A protein surface that mixes aromatic rings with charged and polar groups poses a double problem: a binder must cover the rings without leaving the polar atoms short of partners. Here the surface belonged to a bacterial DUF433 domain-containing protein, and the binder was a 126-residue nanobody. All structures and outcomes were computed, with effects judged by comparing predicted interfaces, and none was measured.

Target: MSPKIQRYFIQKTPGVCGGNARIRDTRIAVWTLVSFRQQGASDEELLRNYPALTPEDLEAVWSYYQEHPQEIDQVIANDA

Starting nanobody: DVQLVESGGGLVQAGGSLRLSCAASGFTISDYLMYWGRQAPGKGREWVSGIFPGGGSTAYASSVKGRFTISRDNAKNTLYLQMNNLKPEDTALYYCVKIDDPNFSGFFDGDEFAYWGQGTQVTVSS

Residues are numbered sequentially along each chain, without an antibody numbering scheme. Each round made one substitution in the incumbent, the best design so far.

The first round changed Phe52 to Leu in the binder's CDR2. The ring had rested against the target's Phe36, Ala41, Glu45, Leu46, Asn49 and Tyr50. The variant was predicted to outperform the starting design and became the incumbent. Leucine gave up Ala41 and Leu46 but kept the rest, while binder Leu33 gained contact with target Phe36 and framework Trp47 with target Ser35. A smaller hydrophobic group may have let its neighbours settle closer.

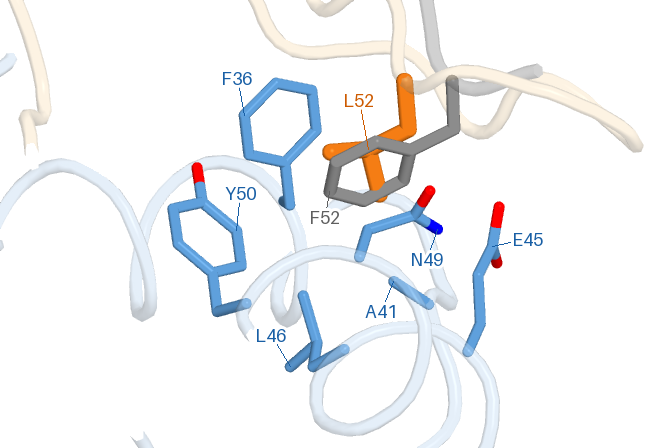
Phe52 to Leu, with the old side chain in gray, the new in orange, and target residues including Phe36, Glu45, Asn49 and Tyr50 in blue. Dashes in these pictures mark polar contacts in a single prediction; only those that persist from model to model count as bonds in the text.

Next came Ile51 to Tyr, at a CDR2 position that only grazed the target's Phe36. Predicted affinity decreased relative to the incumbent. Tyrosine engaged Phe36 no better, and distant binder Asp109 lost its packing against target Cys17. The bulky ring may have disturbed the nanobody's own packing.

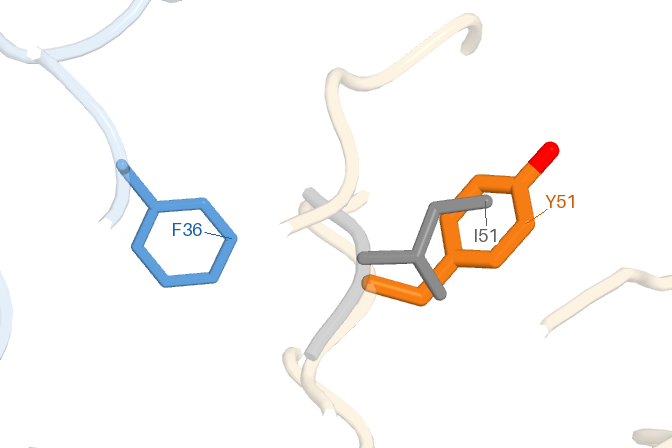
Ile51 to Tyr, beside target Phe36.

In CDR1, Leu33 to Tyr replaced a side chain that lay against the target's Phe36. This variant was modelled as the weaker binder. Tyrosine still touched Phe36, and framework Tyr60 and Lys65 picked up target Gln39, so the contacts did not explain the decline.

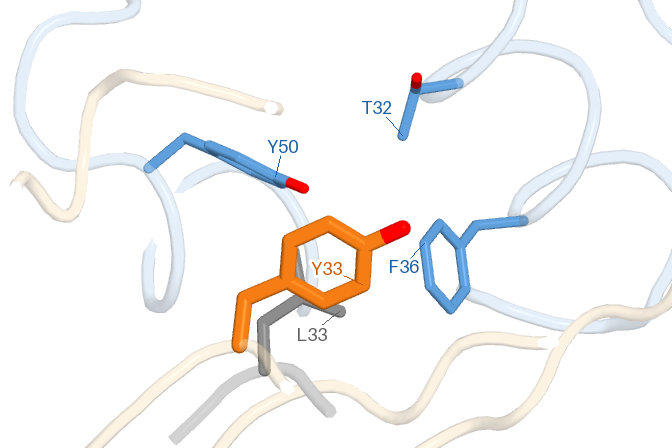
Leu33 to Tyr, near target Thr32, Phe36 and Tyr50.

Pro102 to Val altered a CDR3 residue that sat against the target's Pro51. According to the model, it probably lowered affinity sharply. No reliable complex emerged. Proline restricts its own backbone, and that restraint may have held the loop in a shape suited to the target.

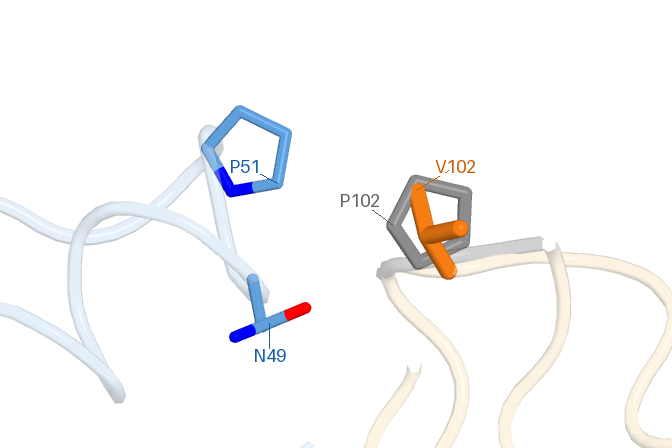
Pro102 to Val, near target Asn49 and Pro51.

Ser57 to Leu returned to CDR2, where serine touched the target's Ala41 and hydrogen-bonded to Glu45 through both side chain and backbone. The substitution greatly weakened the predicted interaction. Leucine touched both residues but formed neither bond, and framework hydrogen bonds to target Ile76 and Asn78 also disappeared. A hydrocarbon was probably a poor replacement for a hydroxyl beside a carboxylate.

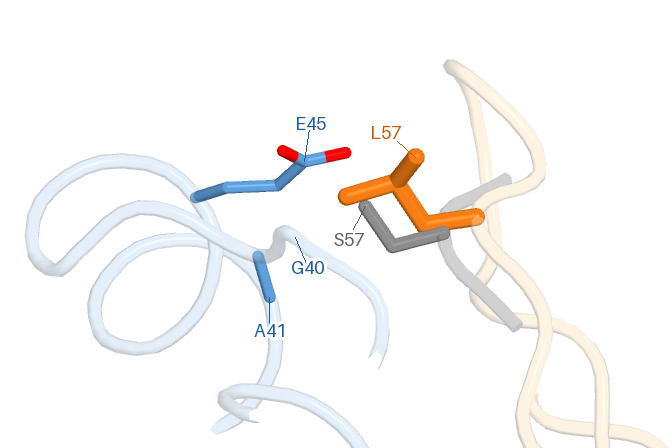
Ser57 to Leu, near target Gly40, Ala41 and Glu45.

Leu52 to Ser replaced the side chain lying among the target's Phe36, Glu45, Asn49 and Tyr50. The variant was predicted to fall far short of the incumbent. It could not be placed on the target with confidence, plausibly because a short polar group left the aromatic rings uncovered.

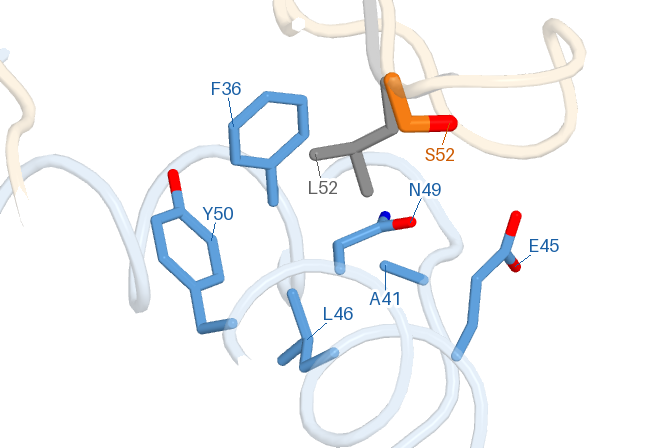
Leu52 to Ser, among target residues including Phe36, Glu45, Asn49 and Tyr50.

Thr58 to Ile changed a CDR2 residue that brushed the target's Ser35, Phe36 and Gln39. Computed affinity held about level, and the incumbent stayed. Isoleucine only skimmed Phe36 and Gln39, suggesting that the position was too peripheral to reward extra hydrophobicity.

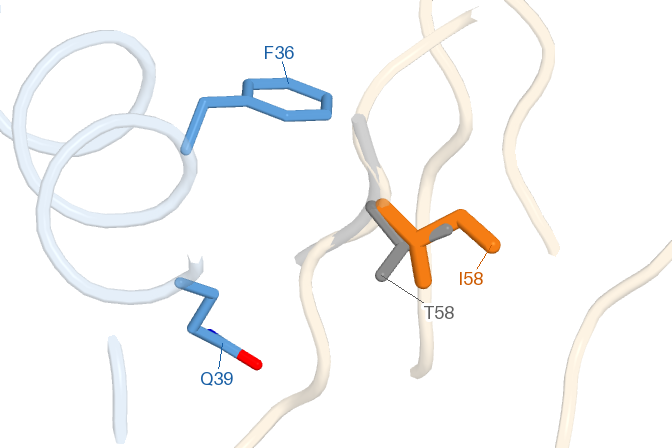
Thr58 to Ile, beside target Phe36 and Gln39.

Ile51 to Thr revisited the binder residue at the fringe of the target's Phe36. The variant was modelled as neither stronger nor weaker and was not kept. Threonine stayed just as marginal, although some CDR3 packing was lost. Its branched shape resembles that of isoleucine, which may explain why it was tolerated where tyrosine was not.

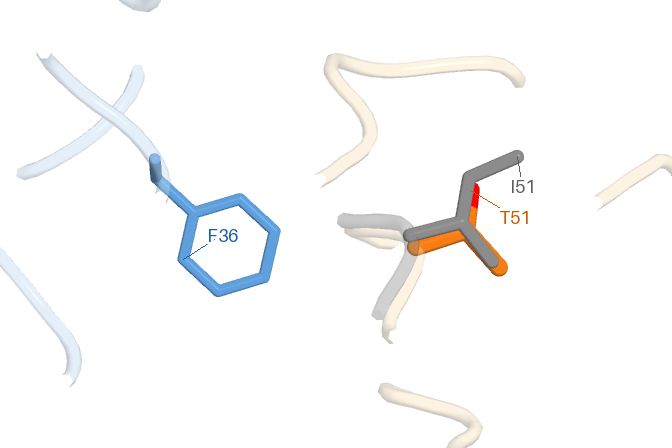
Ile51 to Thr, beside target Phe36.

Leu52 to Gly removed the side chain that met the target's Phe36, Glu45, Asn49 and Tyr50. The model indicated a probable steep drop in affinity. As with serine, it found no dependable binding arrangement. Together with phenylalanine and leucine, these variants implied that the hollow needed substantial hydrophobic filling.

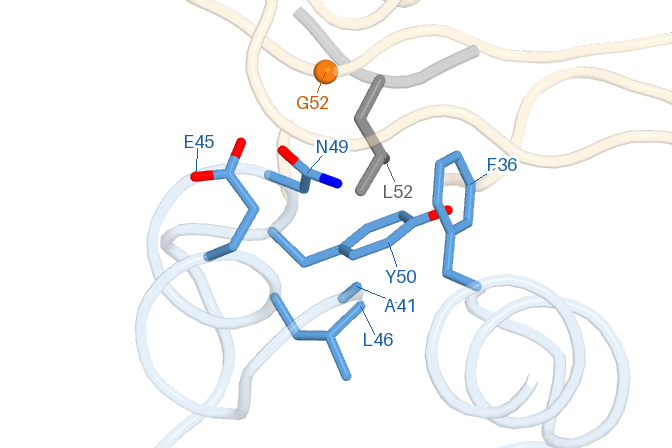
Leu52 to Gly, among target residues including Phe36, Leu46, Asn49 and Tyr50.

Ser57 to Val put a compact branched group in place of the serine that touched the target's Ala41 and bonded to Glu45. This weakened the predicted interaction, though less than leucine had. Valine kept only Ala41, and binder Leu52 again lost contact with Glu45. Both replacements thus pointed to the value of the hydrogen bonds, with greater bulk perhaps adding to the cost.

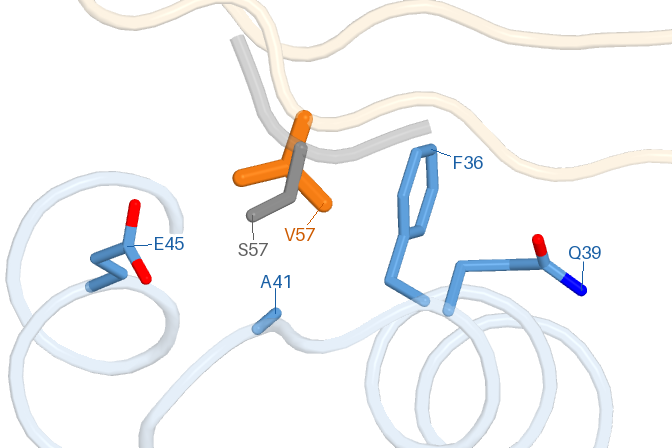
Ser57 to Val, near target Phe36, Gln39, Ala41 and Glu45.

Phe108 to Tyr added a hydroxyl to a CDR3 ring that leaned on the target's Trp31. The variant was predicted to surpass the incumbent and replaced it. The ring stayed on Trp31, and a backbone-to-backbone hydrogen bond formed with target Gly18, while a few contacts elsewhere lapsed. Because that bond did not involve the hydroxyl, the benefit may have come indirectly, from a shift in the loop.

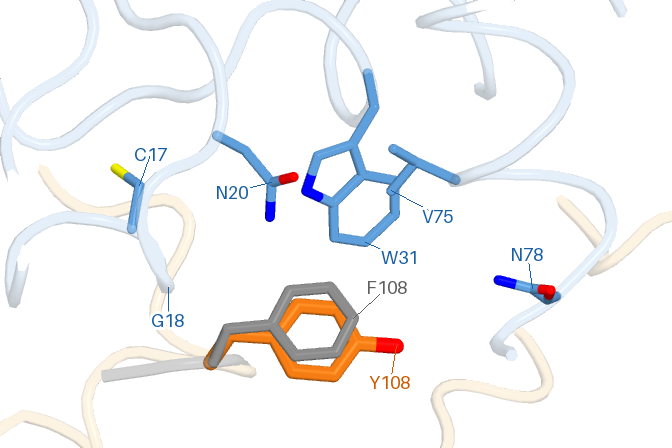
Phe108 to Tyr, near target residues including Cys17, Gly18 and Trp31.

Gly54 to Phe introduced a ring at a CDR2 position with no consistent target contact. Predicted affinity increased, and this design became the incumbent. Phenylalanine packed against the target's Arg48 and Asn49, and its backbone hydrogen-bonded to Asn49. Arginine and asparagine both end in flat groups that can lie against a ring, so the substitution probably extended the interface over unused surface.

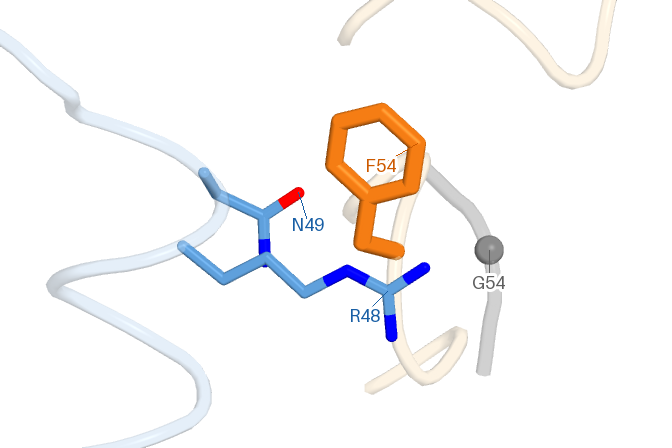
Gly54 to Phe, beside target Arg48 and Asn49.

Phe107 to Leu exchanged another CDR3 ring that rested on the target's Trp31. The variant was modelled as a much weaker binder. Leucine made no lasting target contact, and new packing of binder Tyr108 against target Cys17 and Gly18 did not compensate. The exchange favored at position 52 was costly here, probably because reaching the tryptophan took a broad aromatic face.

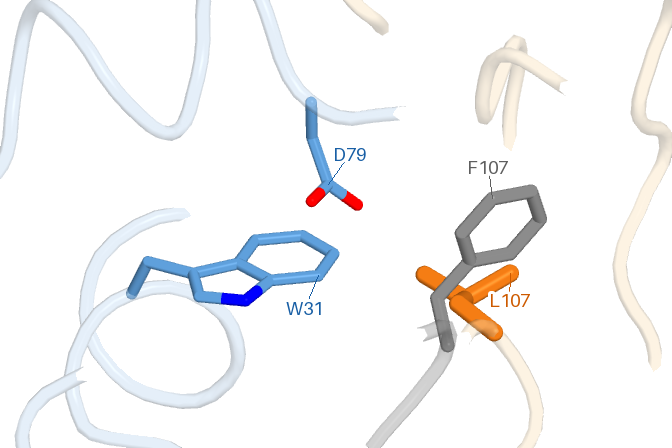
Phe107 to Leu, near target Trp31 and Asp79.

Asn103 to Asp altered a CDR3 amide that touched the target's Ala52 and hydrogen-bonded to its backbone. In the model, this probably lowered affinity. The Ala52 contacts gave way to a backbone hydrogen bond with target Arg27. Aspartate's side chain cannot donate a hydrogen bond as asparagine's can, which may account for the loss.

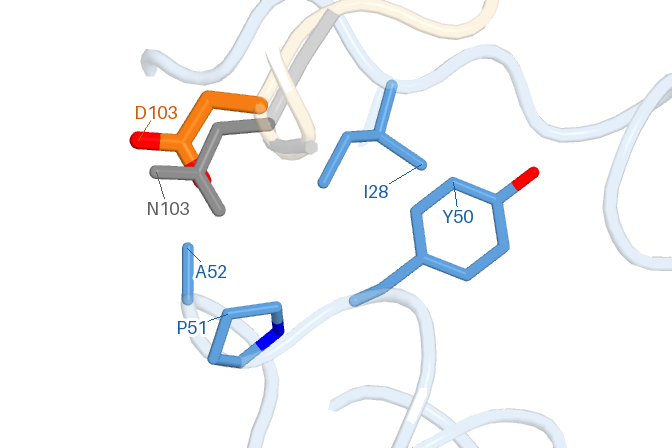
Asn103 to Asp, near target Ile28, Tyr50, Pro51 and Ala52.

Tyr35 to Thr shortened a CDR1 residue that lightly touched the target's Thr32. The predicted interaction weakened. Threonine had no regular target contact, although binder Ser105 gained a hydrogen bond to Thr32. The ring may have supported neighbouring loops, a role that its target contacts would not reveal.

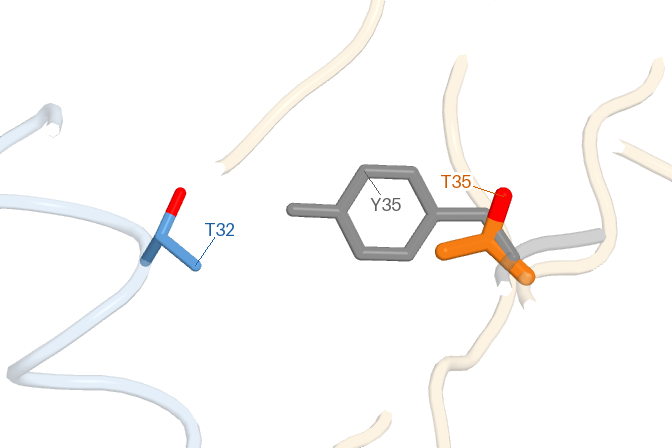
Tyr35 to Thr, beside target Thr32.

Phe54 to Tyr added a hydroxyl to the binder ring lying against the target's Arg48 and Asn49. The variant was predicted to perform like the incumbent and was not adopted. The packing and the backbone bond to Asn49 were unchanged, suggesting that the ring mattered and the hydroxyl added little.

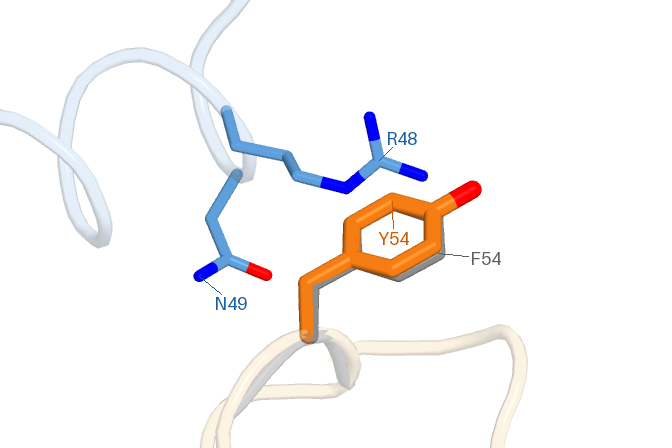
Phe54 to Tyr, beside target Arg48 and Asn49.

The best design overall combined Phe52 to Leu, Phe108 to Tyr and Gly54 to Phe. Its interface was modelled with confidence, and it was predicted to bind far better than the starting nanobody.

Final nanobody: DVQLVESGGGLVQAGGSLRLSCAASGFTISDYLMYWGRQAPGKGREWVSGILPFGGSTAYASSVKGRFTISRDNAKNTLYLQMNNLKPEDTALYYCVKIDDPNFSGFYDGDEFAYWGQGTQVTVSS

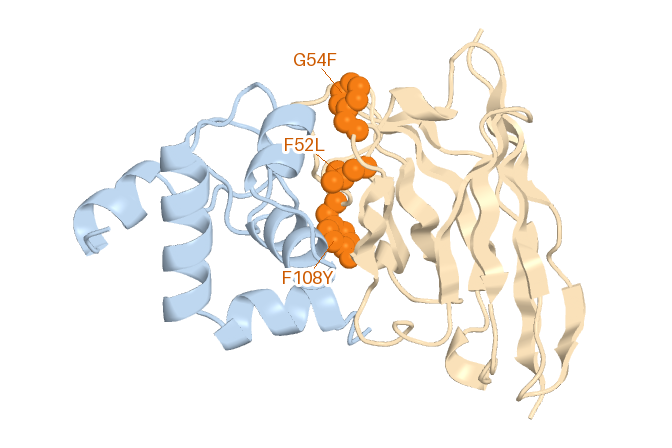
The whole final complex, with the target pale blue, the binder pale orange and side chains that differ from the start as orange spheres.

For this target, the predictions favored an interface carried mainly by CDR2 and CDR3. In CDR2, they favored leucine at 52 against the target's Phe36 and Tyr50, phenylalanine or tyrosine at 54 over its Arg48 and Asn49, and serine at 57 bonded to its Glu45. In CDR3, they favored proline at 102, asparagine at 103 for the target's Ala52 backbone, and phenylalanine at 107 with tyrosine at 108 against its Trp31. Binder Ser105 and Asp109 also engaged target Arg27, through a backbone hydrogen bond and a salt bridge respectively, but neither was varied.

The predictions disfavored emptying binder position 52, putting hydrophobic groups at 57, replacing Pro102 with valine, placing a negative charge at 103 and removing the rings at 35 or 107. Tyrosine at 33 or 51 was also unfavorable, while threonine at 51 and isoleucine at 58 were tolerated without predicted gain.